Learning from a minibinder on L-threonylcarbamoyladenylate synthase, one mutation at a time

The starting design is a 69-residue minibinder: three helices joined by short loops, resting on one face of its target. That target is L-threonylcarbamoyladenylate synthase from Acholeplasmataceae, an enzyme that helps make a modified base found in many tRNAs; the chain used here may be only one domain of it. Every structure below, and every gain, loss or absence of change, is a computed estimate and not a laboratory measurement.

Target sequence: MNVIIFPTDTVYGMGTSYKNKVGIKRIYEIKGRDFNKPLAILISDLDQIKEDAYIHESAYKLASKFWPGGLTMILKSKEAYALESGEKTIAVRVPNHPTAINLIHQYGPLKTTSVNYSNEAPMNDYESIVKVFGNQVDKVYVNHEKISTVSSTVLDLTQEEPAIIRLGEITLDDIQQVLRK
Starting design: QTEEEAIAEVNGEAPNRVYFRELALEAIDRVRRGEESFSREELEAMIEAAEFFGLPDVRDALRELLRAL

Predicted starting complex, target first:
Amino acid sequence: MNVIIFPTDTVYGMGTSYKNKVGIKRIYEIKGRDFNKPLAILISDLDQIKEDAYIHESAYKLASKFWPGGLTMILKSKEAYALESGEKTIAVRVPNHPTAINLIHQYGPLKTTSVNYSNEAPMNDYESIVKVFGNQVDKVYVNHEKISTVSSTVLDLTQEEPAIIRLGEITLDDIQQVLRK
Amino acid sequence: QTEEEAIAEVNGEAPNRVYFRELALEAIDRVRRGEESFSREELEAMIEAAEFFGLPDVRDALRELLRAL
């Protein structure tokens, strides 16, 4: 069982390999979270999930411009992945943090959530995280980078028209400039 | 709104548990009609998903298919 806590460019993440159902269940148990609430997947590039999702050309264009960075793209699951995982969509981002990227290279795509109990604010302080969660996870990684205030933009690409579901630092205008090309 | 809440909003009225149950039952029906087949590994993954969502009816149907391999 490999649930880990690690820094990202947005908030600290609690994660496990994206197909490790034991680890995923453990994350929901630690957080006291409803199993129907999906997790994002941190990746190193879109090709890691090419077998799992329908990936339109617009997603590749946006990835080229904004990743690594604060853009989460929601893609439609292929049937095989949906049957294996139970998930109708895949939400993905390439984090701009060397620790997170190294872990993705080591473990593959990571299903990831913020470090908090359900309905509480995310924790971002290493020592506080170790104190509260350190004995519930396999490892807590220290952050050697400056703490970021970057908030991810959540973009729905499951329909013909892209839609911002949550606005972060990357704006609709930023996205439209890329997609007009 | 959190990132996970935004992701859940895209799923709309059919959360993953409801979606998976319907998808899996339809797939099981296609296998029973001889219109589709799944490998042992595929059936085992679907069983794990059914257990994850607490869907014993789906899990038991998938186990029946697995035993028939």

Helix 1 of the binder lies across the target's strands. Its I7 and V10 meet a greasy patch that includes target I74, A91 and I165, while its E3 and E4 hydrogen-bond to target T72, S152 and T113. Helix 2 runs along the target segment from E79 to K88, where binder F20 and L23 press against target L83 and binder R30 forms a salt bridge with target E79. Helix 3 covers the near end of that segment and reaches target K21, K25 and F35. Each variant below carries one mutation, made in the current lead, which at first is the starting design.

Binder E48, on helix 3, rests against target K21, an acid beside a base. What happens with E48D, which keeps the charge but shortens the side chain?

Result: Predicted affinity increases, and E48D joins the current lead. D48 makes only light contact with target K21, but the backbone of the neighboring binder A45 now hydrogen-bonds to that lysine. Perhaps the shorter acid suits this spot better, though the contacts alone don't settle it.

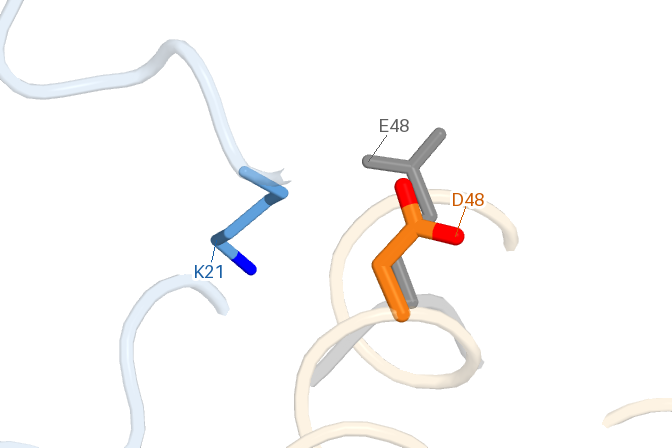
Close-up of E48D near target K21, with the old side chain gray, the new one orange and the target's residues blue. Each close-up shows one of several predicted models, with close polar atoms joined by dashes; only those that persist from model to model count as bonds in the text.

Binder N11 sits on helix 1, touching target K88. Its backbone hydrogen-bonds to K88 and its side chain to target T89. Would N11E, longer and negatively charged, make more of the nearby lysine?

Result: This variant is a poorer predicted binder, so N11 stays. E11 keeps the bonds to target K88 and T89 and adds contact with target P38, yet no salt bridge to K88 appears. The local contacts don't explain the drop; the one loss is elsewhere, in the bond from binder A45 to target K21.

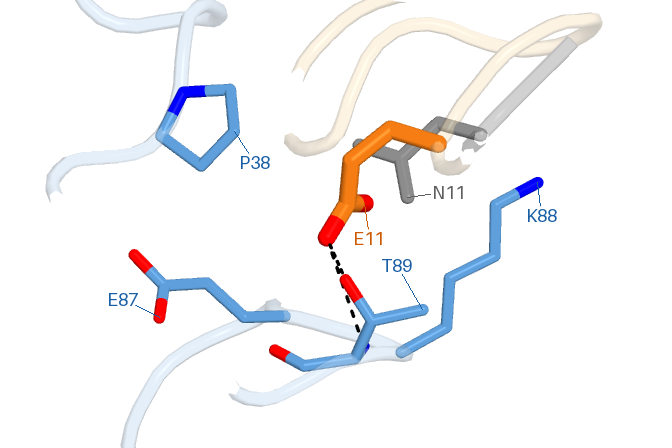
Close-up of N11E with target P38, E87, K88 and T89.

Binder V10, also on helix 1, nestles against target I74, D156 and I165. How much does V10S, a small polar replacement, change?

Result: Predicted affinity is about the same, and the current lead keeps V10. S10 touches only target D156, having let go of both isoleucines. Elsewhere, binder E5 picks up a salt bridge with target K37, which may offset some of the loss.

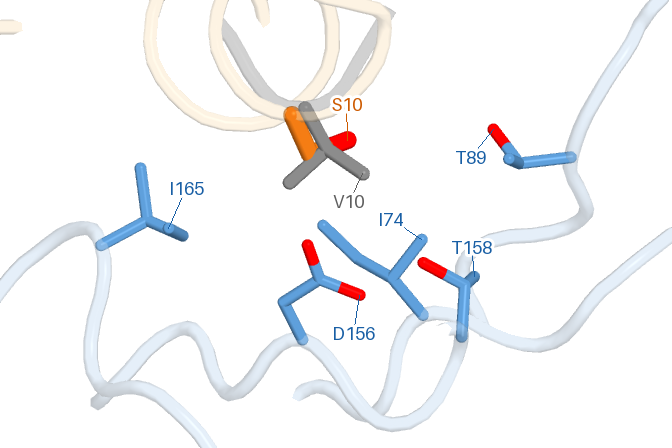
Close-up of V10S with target I74, T89, D156, T158 and I165.

The same valine can be swapped for something much larger. V10K puts a long, positively charged chain where V10 touches target I74, D156 and I165. Does the acid at D156 make it welcome?

Result: V10K is predicted to bind far worse and is set aside. K10 does form a salt bridge with target D156 and a hydrogen bond to target T158, but binder I7 loses target I74 and binder E9 loses target I165. Since serine is tolerated here, the likely trouble is the lysine's size and charge in a partly greasy spot, not simply the missing valine.

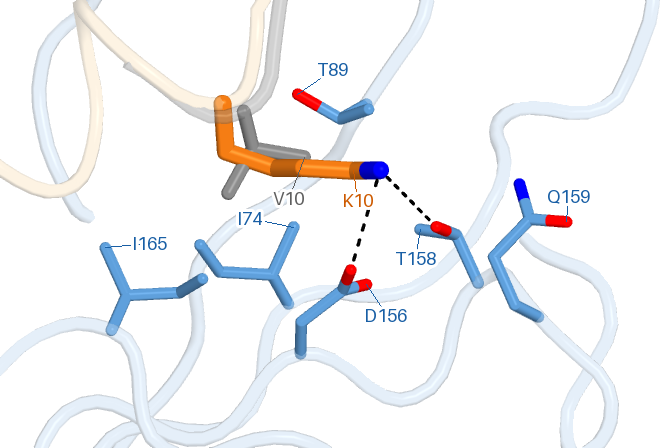
Close-up of V10K with target I74, T89, D156, T158, Q159 and I165.

Binder F38 lies in the loop before helix 3, its ring against target L83. F38M swaps the ring for a flexible chain that is also hydrophobic. Is being greasy enough?

Result: The mutation is expected to reduce affinity by a large margin, so F38 remains. M38 has no lasting contact with the target. A plausible reading is that the broad aromatic ring reaches and covers target L83 in a way the slimmer methionine does not.

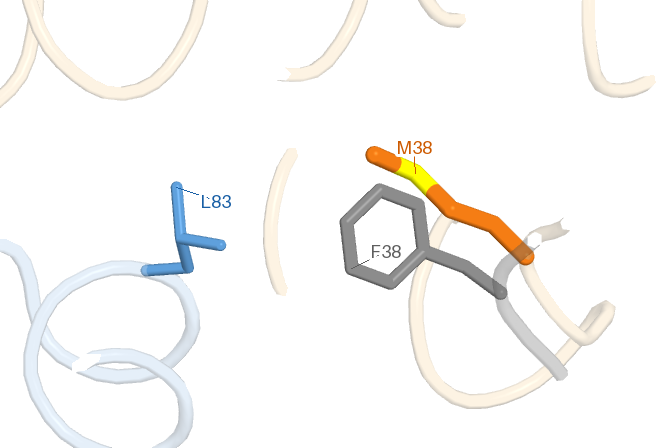
Close-up of F38M with target L83.

Binder A49, on helix 3, only grazes its surroundings: target K21, L83, E84, S85 and G86. What does A49V, slightly bulkier, do there?

Result: Predicted affinity increases strongly, and A49V joins E48D in the current lead. V49 now sits firmly against target S85, although binder Y19 gives up target A82 and the bond from binder A45 to target K21 disappears. The likely benefit is the extra bulk, filling space that alanine leaves thinly covered.

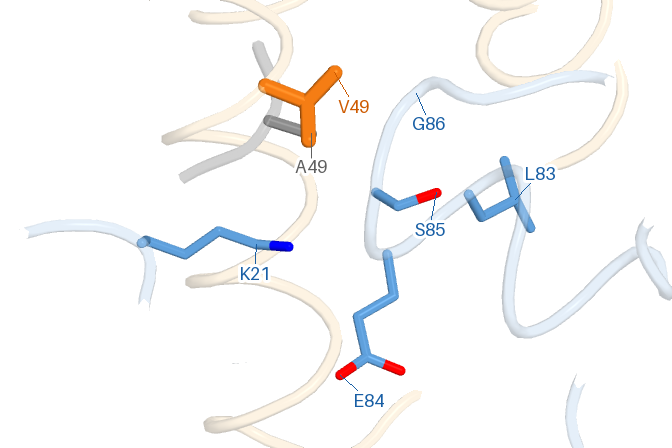
Close-up of A49V with target K21, L83, E84, S85 and G86.

Binder E9, on helix 1, leans on target I165. E9Y trades its charge for a large aromatic ring. Does a greasy neighbor reward the change?

Result: No real change is predicted, and E9 is retained. Y9 still touches target I165 and gains no other contact, so this position seems indifferent to the swap.

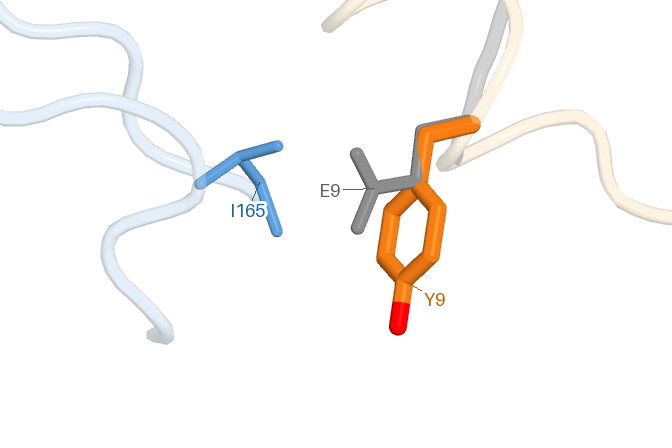
Close-up of E9Y with target I165.

Binder R40, at the start of helix 3, has no lasting contact with the target. R40A removes most of the side chain and its positive charge. Does anything follow?

Result: The variant is predicted to bind about as well as the current lead, which keeps R40. A40 has no lasting contact either, which fits a position that takes little part in the interface.

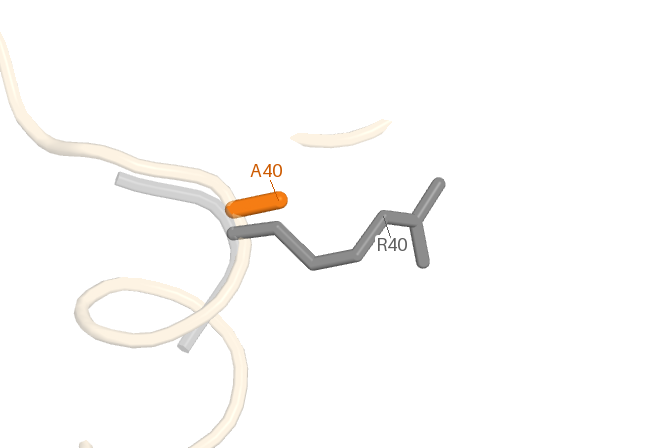
Close-up of R40A, with no target residue close enough to be drawn.

Binder Y19, on helix 2, lays its ring against target K88. Y19D offers that lysine an opposite charge on a much smaller side chain. Which matters more?

Result: Y19D is a far poorer predicted binder, and Y19 stays. D19 hardly reaches target K88 and forms no salt bridge with it. Contacts on helix 1 shift too: binder I7 loses target I74, E9 loses I165 and N11 loses K88. The tyrosine's size and aromatic surface probably matter more here than a matching charge.

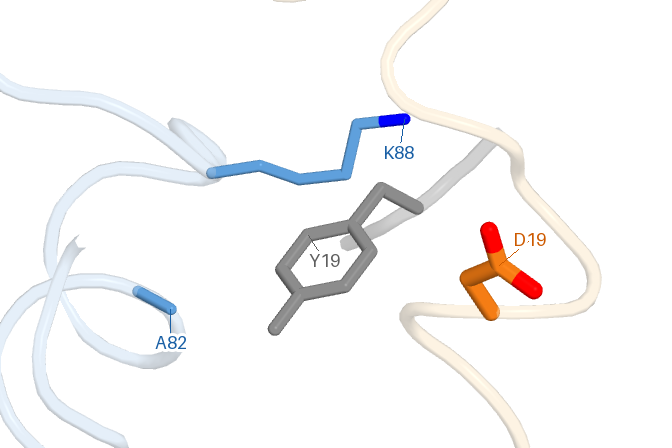
Close-up of Y19D with target A82 and K88.

Binder P15 sits in the loop between helices 1 and 2, with no lasting contact to the target in the current lead. P15G replaces a stiff residue with the smallest and most flexible one. Does the loop benefit?

Result: The mutation is expected to enhance affinity, and P15G joins E48D and A49V in the current lead. G15 itself only brushes target N36, but the backbones of its neighbors, binder A14 and N16, now both hydrogen-bond to N36. The bond from A14's backbone to target K88 is lost in exchange. Glycine's small size and flexibility may let the loop settle closer to N36.

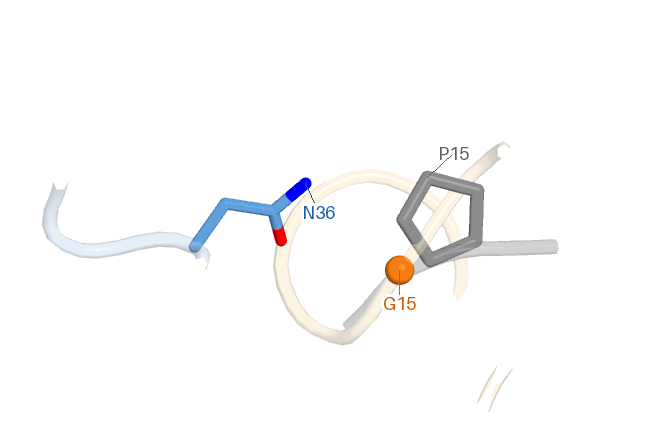
Close-up of P15G with target N36.

Binder E3, near the start of helix 1, hydrogen-bonds to target T72 and S152 and rests against T72. E3Q keeps the shape and removes the charge. Is the charge needed?

Result: Predicted affinity holds steady, and E3 stays in place. Q3 keeps both hydrogen bonds, which suggests that polarity matters more than charge here. Small gains and losses elsewhere, including a new salt bridge from binder E5 to target K37, leave no clear net effect.

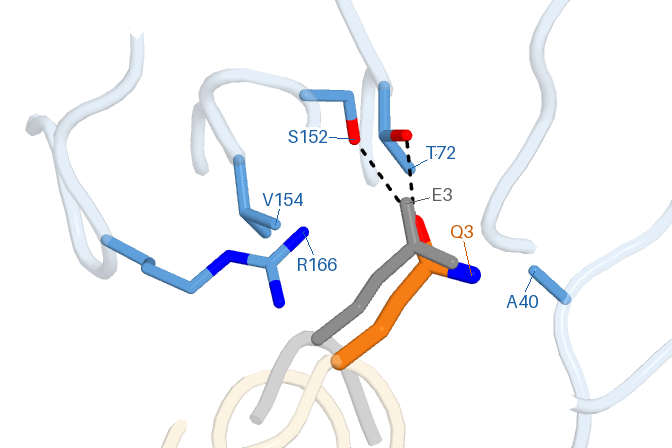
Close-up of E3Q with target A40, T72, S152, V154 and R166.

Binder F52, on helix 3, spreads over target K25, Y28 and F35. F52E gives up the ring for an acid near a lysine. Is that a fair trade?

Result: Roughly even, by prediction, so the current lead is unchanged. E52 forms a salt bridge with target K25 and still touches F35, but loses Y28. The new charge pairing may make up for the lost aromatic contact.

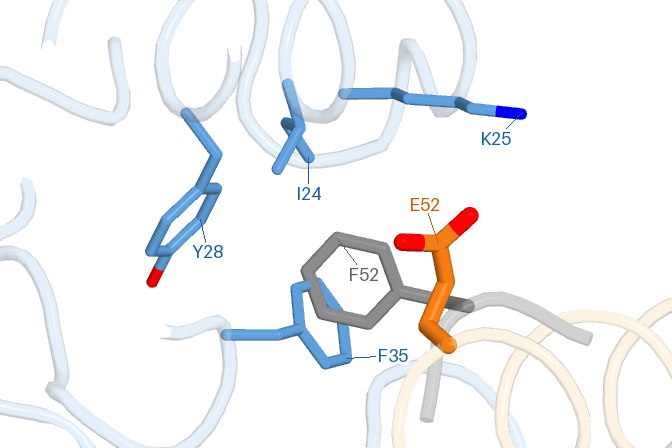
Close-up of F52E with target I24, K25, Y28 and F35.

If an acid can pair with target K25, what about a base? F52R puts a positive charge in place of the same ring, which touches target K25, Y28 and F35.

Result: Again the predicted affinity barely moves, and F52 is kept. R52 stays against target K25 and F35, loses Y28 and gains no salt bridge. With either charge accepted, the position looks tolerant, and pairing with K25 cannot be essential.

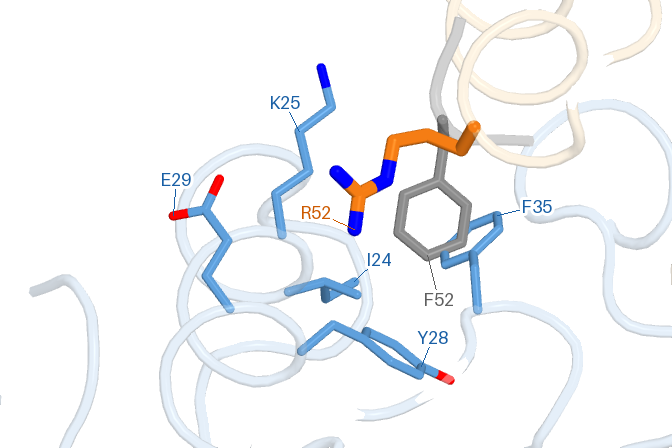
Close-up of F52R with target I24, K25, Y28, E29 and F35.

Binder N16 opens helix 2. Its backbone hydrogen-bonds to target N36, while its side chain bonds to target E87 and to the backbone of K88 and also touches G86. Can N16I, greasy and unable to hydrogen-bond through its side chain, hold the same place?

Result: N16I is predicted to bind much worse, and the asparagine stays. I16 still lies against target G86, E87 and K88, but every one of those hydrogen bonds is gone, and binder I7, A8 and E9 lose contacts on helix 1. The likely reason is that a polar site is left unsatisfied by a greasy side chain.

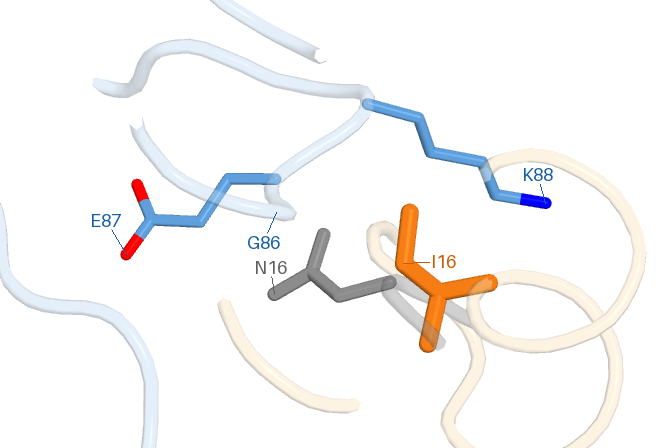
Close-up of N16I with target G86, E87 and K88, the old binder laid onto the new pose.

Back on helix 3, binder V49 rests against target S85. V49T has nearly the same size but adds a polar group. Does the added polarity count?

Result: Predicted affinity is essentially unchanged, and V49 remains. T49 hydrogen-bonds to target K21 and to the backbone of E84, while contacts are lost elsewhere, among them binder A8 with target P38. Taken with the gain from A49V, this suggests that side-chain size matters here more than greasiness.

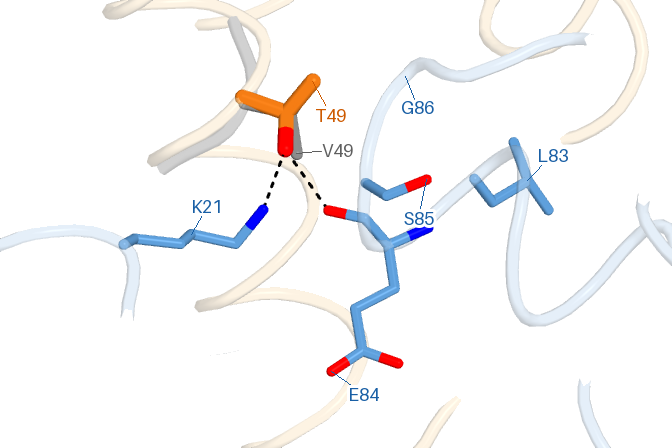
Close-up of V49T with target K21, L83, E84, S85 and G86.

The best design overall is therefore the starting design with E48D, A49V and P15G, and it is a far better predicted binder than the start.

Final design: QTEEEAIAEVNGEAGNRVYFRELALEAIDRVRRGEESFSREELEAMIDVAEFFGLPDVRDALRELLRAL

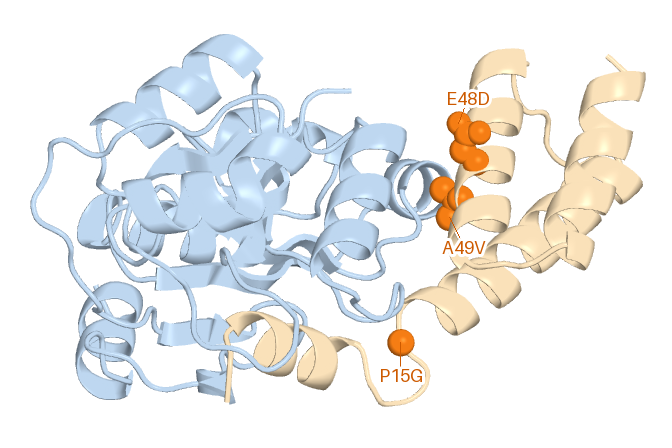
The whole final complex, target pale blue and binder pale orange, with the side chains that differ from the start shown as orange spheres.

What does this target want from a binder? The predictions favor an aromatic ring at binder 38, over target L83, and another at 19, beside target K88; methionine and aspartate, respectively, fare far worse there. They favor asparagine at 16, where its hydrogen bonds meet target E87 and K88, and a compact, flexible glycine at 15, near target N36. At 49, a medium-sized side chain such as valine or threonine suits the surface around target S85. At 48, the shorter acid is preferred near target K21, for reasons that stay unclear.

Other positions are more forgiving. Position 10 accepts valine or serine but not a long, charged lysine, even one that finds a salt bridge. Position 3 needs hydrogen-bonding ability more than charge, judging by glutamine alone. Positions 9, 40 and 52 tolerate the changes tried, while 11 is better left as asparagine than made glutamate. Binder I7, F20, L23 and R30 also make prominent contacts, but none was mutated, so their importance is only presumed. The broad caution is that a new charge pairing or an extra contact does not by itself promise stronger predicted binding: it has to come without disturbing the fit around it.